# Substitutions in a minibinder against a Chryseobacterium UPF0033 protein

The target is a UPF0033 domain-containing protein from Chryseobacterium, or possibly one domain of it: METDFSILDVSGETCPIPVLRLKKILKTMPTGDRIKLIATDPNTKTDVQRFCQNGKSNLLEYSEHEGIYSFLILKV

The starting design is a 93-residue minibinder: HLSAKEAIKEIKKIFKKYENGDGKYFINAALRLVFKNRAVIKGLDYKKLEKMKPIDGASAVIAKLITEVDSDEDIKFLDKAAFFLEKYQAHHQ

Predicted structure:
């Protein structure tokens, strides 16, 4: 359900902190739940794409606007 | 050959050796380890990594290892390493 996703705001944090915090939260999330990651470090896109390549999470949506990056991630 | 768990173990050794010294030694030793083992450590863009500033490269290595570990112990170590790099970067500004 759309109301089941969490929000993790890592604005102002730089690599590798955003993906570290994402990893910690995803570890506790049930399969099928979603989390929205909000970041400002441009390296976060590369880190999250790599993170999702391991098959334990899927990047469902990505957007960027004026230095703010948003990732909707599914726990697999 | 070197798995992600073995890479973490070796990076822990490097961290313990250099954690109380100039951070550049940890950074350079960690990068050297990863380049030496690039045949088995996948998911890094080694061409880009070679051209990055060492601090940024080390941060990318830590980000990569975060994707591959599951144990609380390994995550706790990578957390410590990440904040060590953050402290180093702040000190050199």
């Amino acid at each position: 359900m759309e109301t089941d996703f969490s929000i993790l705001d890592v604005s102002g944090e730089t690599c590798p902190i955003p993906v570290l915090r994402l990893k910690k939260i995803l570890k506790t999330m049930p399969t099928g739940d979603r989390i929205k990651l909000i970041a400002t470090d441009p390296n976060t896109k590369t880190d999250v794409q790599r993170f999702c390549q391991n098959g334990k999470s899927n990047l469902l949506e990505y957007s960027e606007h004026e230095g703010i990056y948003s990732f909707l991630i599914l726990k697999v | 050959h070197l798995s992600a768990k073995e890479a973490i173990k070796e990076i822990k050794k490097i961290f313990k050796k250099y954690e109380n010294g100039d951070g550049k030694y940890f950074i350079n030793a960690a990068l050297r380890l990863v380049f030496k083992n690039r045949a088995v450590i996948k998911g890094l863009d080694y061409k880009k990594l070679e051209k990055m500033k060492p601090i940024d490269g080390a941060s990318a290595v830590i980000a990569k290892l975060i994707t591959e570990v599951d144990s609380d112990e390994d995550i706790k170590f990578l957390d410590k390493a990440a904040f060590f790099l953050e402290k180093y970067q702040a000190h050199h500004q």

The target site combines a largely nonpolar stretch (C15, P16, I17, V19 and L20), a run of helical lysines (K23, K24 and K27), and a helical surface bearing N43, D47, R50 and F51. The starting binder meets it mainly through helices 4 and 5 and the loop between them. All structures are computed, and the effect of each substitution is inferred from a model's assessment of the interface rather than measured.

## 1. A82Y

Binder A82, in helix 5, rests against target P16. With tyrosine here, the modelled interface deteriorates sharply, and the binder can no longer be placed with confidence. The ring probably needs more room than this position offers. The starting design remains the current lead.

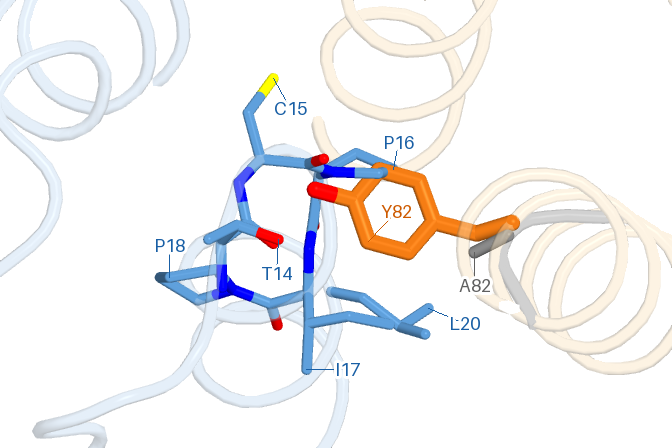
A82Y laid onto the earlier design's pose, with the old side chain gray, the new one orange, and target residues including P16, I17 and L20 blue. The close-ups each come from a single predicted structure, whose polar contacts are dashed; the description keeps to bonds found in a majority of the models.

## 2. I66L

Binder I66, in helix 4, contacts target V19, L20 and K23, and its backbone hydrogen-bonds to K23. Leucine is predicted to be neutral and is not retained. It preserves the V19 and L20 contacts and the hydrogen bond, although packing against K23 is lost and binder F83 leaves target I17. An aliphatic side chain of the same size apparently serves equally well.

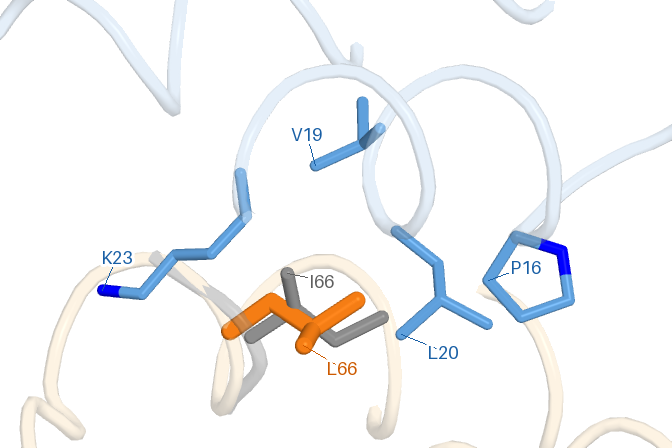
I66L beside target P16, V19, L20 and K23.

## 3. T67V

Binder T67, in helix 4, lies against target F51 and makes a backbone hydrogen bond to N54. Valine leaves the modelled interface about as good as before, so the current lead stands. V67 touches target R50 and F51 and bonds through its backbone to K23. Losses elsewhere, including the salt bridge from binder D70 to target K23, may offset any gain.

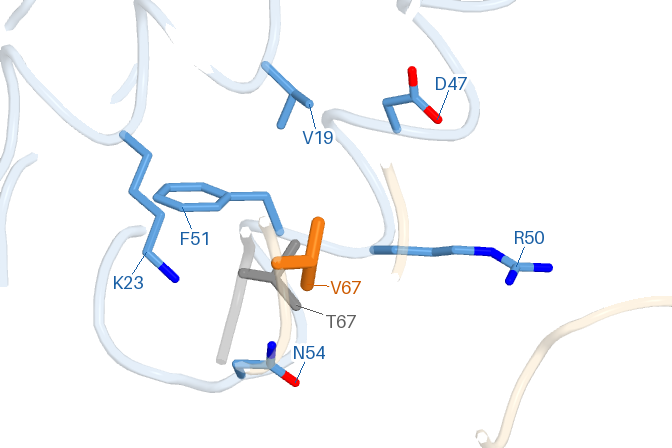
T67V with target K23, R50, F51 and N54.

## 4. K48R

Binder K48, in helix 3, only grazes target T46. By the model, the arginine candidate is no more likely to bind, and it is set aside. R48 forms a hydrogen bond to target N43, but a peripheral bond in competition with water may be worth little.

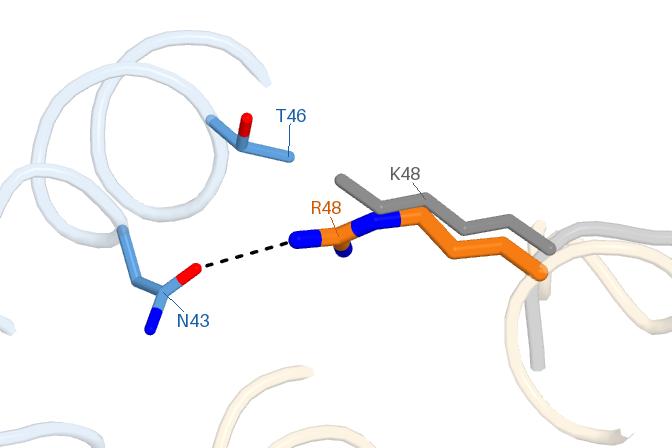
K48R near target N43 and T46.

## 5. F83K

Binder F83, in helix 5, contacts target I17. Lysine is predicted to be neutral and is not kept. The I17 contact disappears and the new positive charge sits near target K24, so the tolerance suggests that this position contributes little.

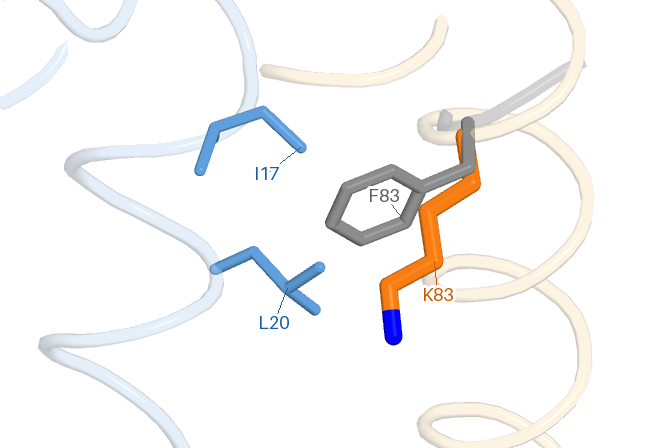
F83K with target I17 and L20.

## 6. I75M

Binder I75, in helix 5, sits against target K23, K24 and K27. The methionine candidate is expected to be a stronger binder and becomes the current lead. M75 packs only against K23. Elsewhere, binder F83 gains target L20, binder K64 approaches the like charge of target R50, and binder D70 loses its backbone bond to target K27. Flexible, unbranched methionine may fit more easily beside the lysines, but the contacts do not clearly explain the gain.

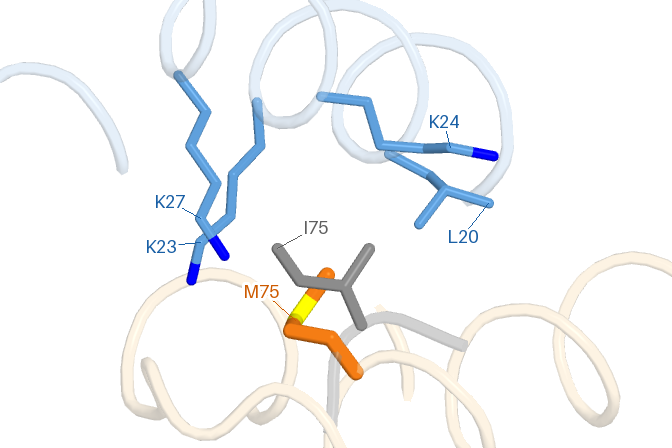
I75M among target L20, K23, K24 and K27.

## 7. Q89L

Binder Q89, in helix 5, hydrogen-bonds to target T14. Leucine makes no appreciable difference to predicted binding, and glutamine stays. L89 rests against T14 instead, plausibly an even trade because threonine offers both a hydroxyl and a methyl group.

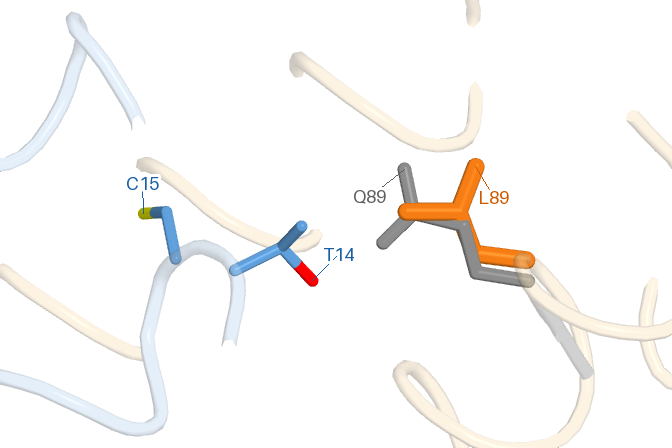
Q89L beside target T14 and C15.

## 8. S59W

Binder S59, in helix 4, touches target C15 and hydrogen-bonds to its backbone. The tryptophan candidate is far less likely to bind, by the model, and is dropped. No reliable pose emerges. The indole probably crowds the target loop and cannot reproduce serine's close hydrogen bond.

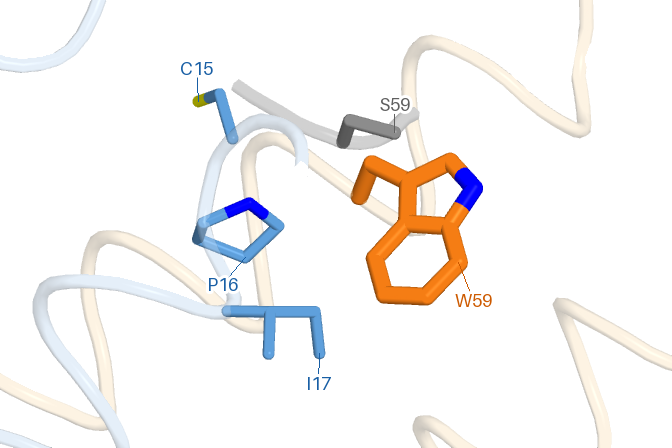
S59W with target C15, P16 and I17.

## 9. I62L

Binder I62, in helix 4, leans on target P16. With leucine, the modelled interface holds steady and the current lead is unchanged. L62 keeps the contact, suggesting that either isomer suits the proline ring. Nearby, binder I66 regains its packing with target K23, while binder D70 loses its salt bridge to that lysine.

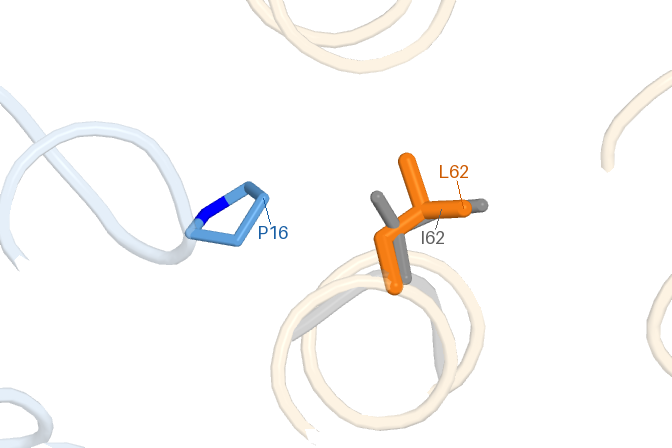
I62L next to target P16.

## 10. A82N

In the current lead, binder A82 makes only glancing contact with target P16, I17 and L20. Asparagine is predicted to be strongly deleterious and is rejected. The binder's placement becomes uncertain, probably because a larger, polar side chain fits poorly in this tight, nonpolar space.

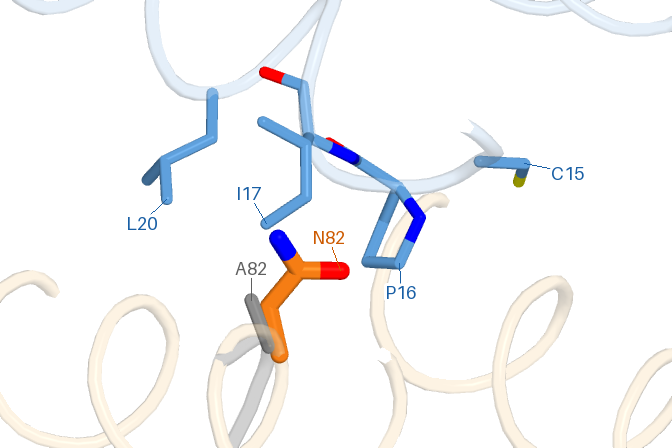
A82N laid onto the earlier design's pose, with target C15, P16, I17 and L20.

## 11. K64L

Binder K64, in helix 4, lies against target R50, bringing their positive charges close. With leucine, the modelled interface improves, and K64L/I75M becomes the current lead. L64 still contacts R50. The likely benefit is that it removes the repulsion while leaving a hydrocarbon surface for the arginine to rest on.

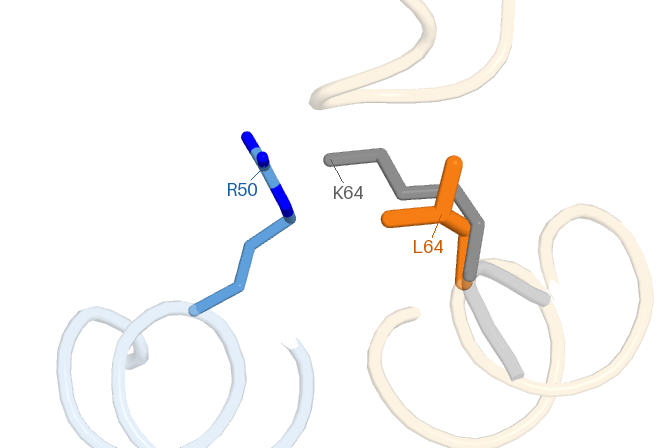
K64L beside target R50.

## 12. I66F

Binder I66 now contacts target P16, L20 and K23 and retains its backbone bond to K23. The phenylalanine candidate is expected to be a much weaker binder and is discarded. The model finds no dependable arrangement for the complex. Since leucine is tolerated here, the ring's bulk and rigidity are the probable cause.

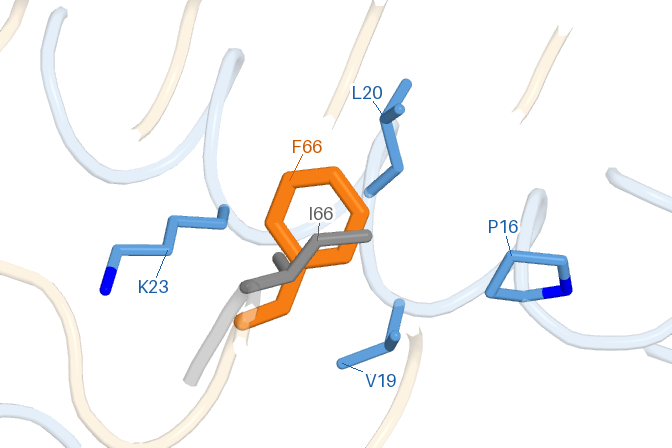
I66F with target P16, V19, L20 and K23.

## 13. A82M

Binder A82 again sits directly against target P16. Methionine makes binding far less likely, by the model, so alanine stays. The pose is unresolved, as with tyrosine and asparagine. That even a flexible, nonpolar residue fares this way points to size as the main constraint.

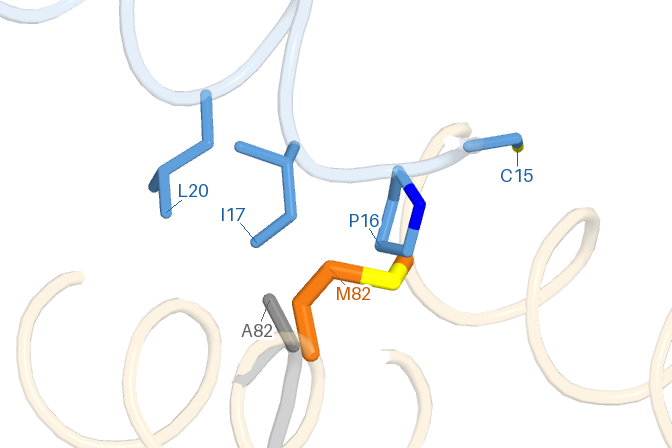
A82M laid onto the earlier design's pose, near target C15, P16, I17 and L20.

## 14. A82G

This substitution removes the methyl group with which binder A82 meets target P16. It is predicted to be neutral and is not carried forward. G82 merely brushes target P16 and I17, suggesting that staying small matters more here than the methyl contact does.

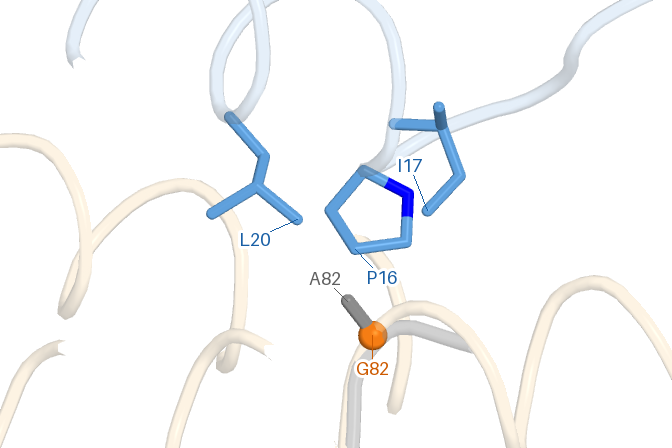
A82G with target P16, I17 and L20.

## 15. T67I

Binder T67 contacts target F51 in the current lead. Isoleucine is predicted to be beneficial, and the lead becomes K64L/T67I/I75M. I67 reaches target V19, D47 and R50 as well as F51, although binder A82 eases away from target P16. Isoleucine probably fills this space better than threonine or valine, though valine's neutral result comes from an earlier background.

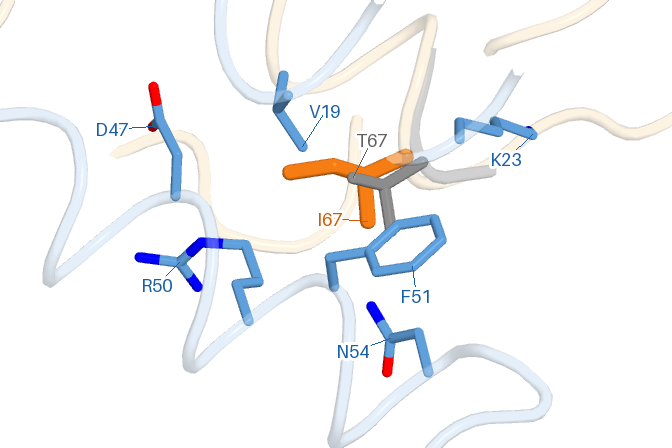
T67I among target V19, D47, R50 and F51.

## 16. F83K

Binder F83 now touches both I17 and L20 of the target. In this background, lysine again leaves predicted binding about level, and phenylalanine stays. K83 gives up those contacts and lies near the like charge of target K24, while binder I67 gains a backbone bond to target N54. The ring again appears dispensable.

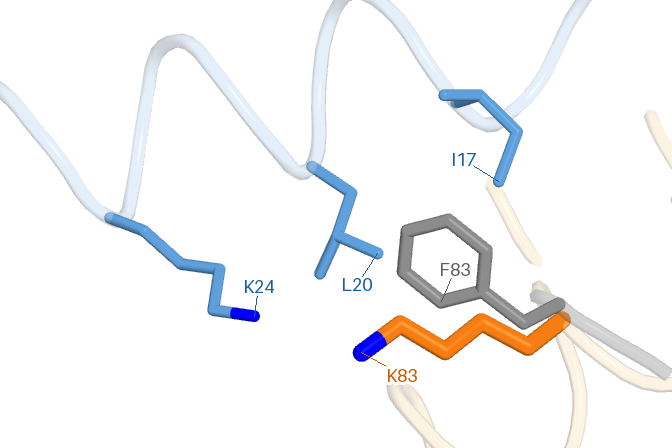
F83K near target I17, L20 and K24.

## 17. Y25K

Binder Y25, in helix 2, has no consistent contact with the target. The lysine candidate is expected to bind about as well as the current lead and is not adopted. K25 makes no steady contact either, as expected of a position outside the interface.

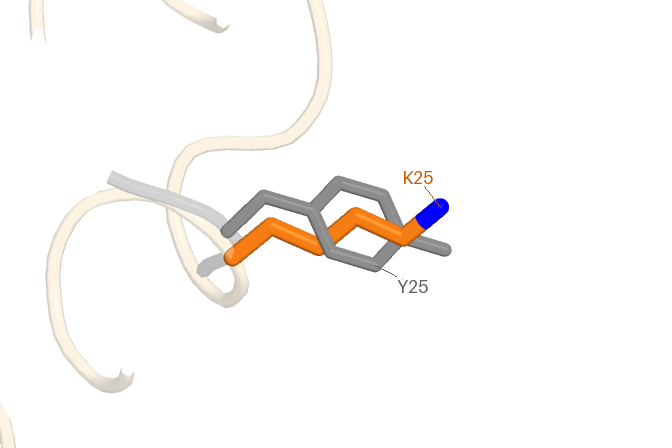
Y25K, with no target residue close enough to be drawn.

## 18. S59F

Binder S59 still touches target C15 and bonds to its backbone. With phenylalanine, the modelled interface deteriorates severely, and serine is retained. F59 rests on target P16 without the hydrogen bond. Binder L64 loses target R50, and binder F83 loses target I17 and L20. Together with the tryptophan result, this suggests that a bulky ring here disturbs how both helices sit.

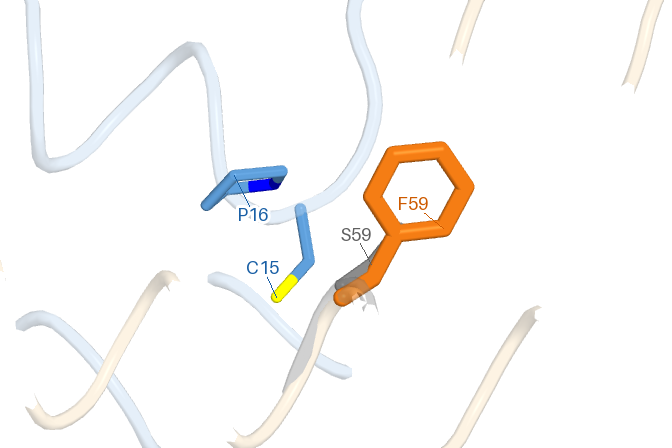
S59F beside target C15 and P16.

## 19. A60R

Binder A60, in helix 4, scarcely reaches target C15. The arginine candidate is more likely to bind, by the model, and becomes the current lead. R60 lies along target C15 and N43 and forms a salt bridge with D47. Its reach and complementary charge probably outweigh the contacts lost between binder L64 and target R50, and between binder I66 and target P16.

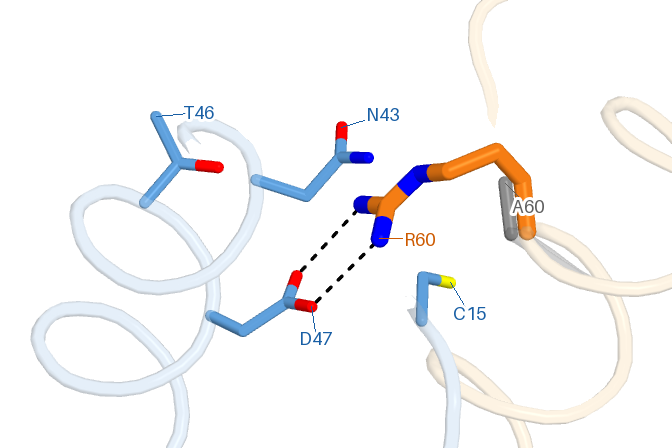
A60R with target C15, N43, T46 and D47.

## The final design and what the target favors

The best design overall is A60R/K64L/T67I/I75M. Its interface is predicted with confidence, and it is expected to be a much stronger binder than the start.

Its sequence is: HLSAKEAIKEIKKIFKKYENGDGKYFINAALRLVFKNRAVIKGLDYKKLEKMKPIDGASRVIALLIIEVDSDEDMKFLDKAAFFLEKYQAHHQ

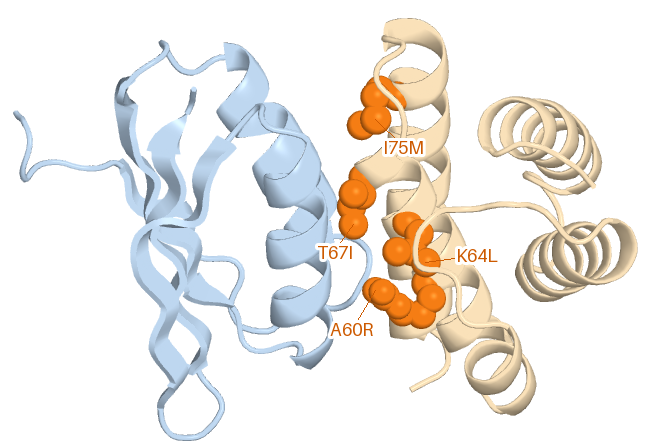
The whole final complex, with the target pale blue, the binder pale orange, and side chains that differ from the start as orange spheres.

The predictions favor an aliphatic center on binder helix 4. Binder I62 and A63 cover target P16, binder I66 meets target V19 and L20, and binder I67 extends to target V19 and F51. Leucine does about as well at 62 or 66, whereas isoleucine is the preferred residue among those tried at 67.

Around this center, the predictions favor complementary charge: arginine at binder position 60 opposite target D47, and uncharged leucine rather than lysine at 64, near target R50. Binder D70, D72 and D79 pair with target K56, K27 and K24, respectively, although no substitution tests their importance. Methionine is preferred to isoleucine at 75, beside target K23. Binder positions 25, 48, 83 and 89 are indifferent to the substitutions tried.

Above all, the predictions disfavor added bulk where the binder approaches target C15 and P16. They favor a small hydrogen-bonding serine over aromatic residues at 59, an aliphatic side chain over phenylalanine at 66, and nothing larger than alanine at 82.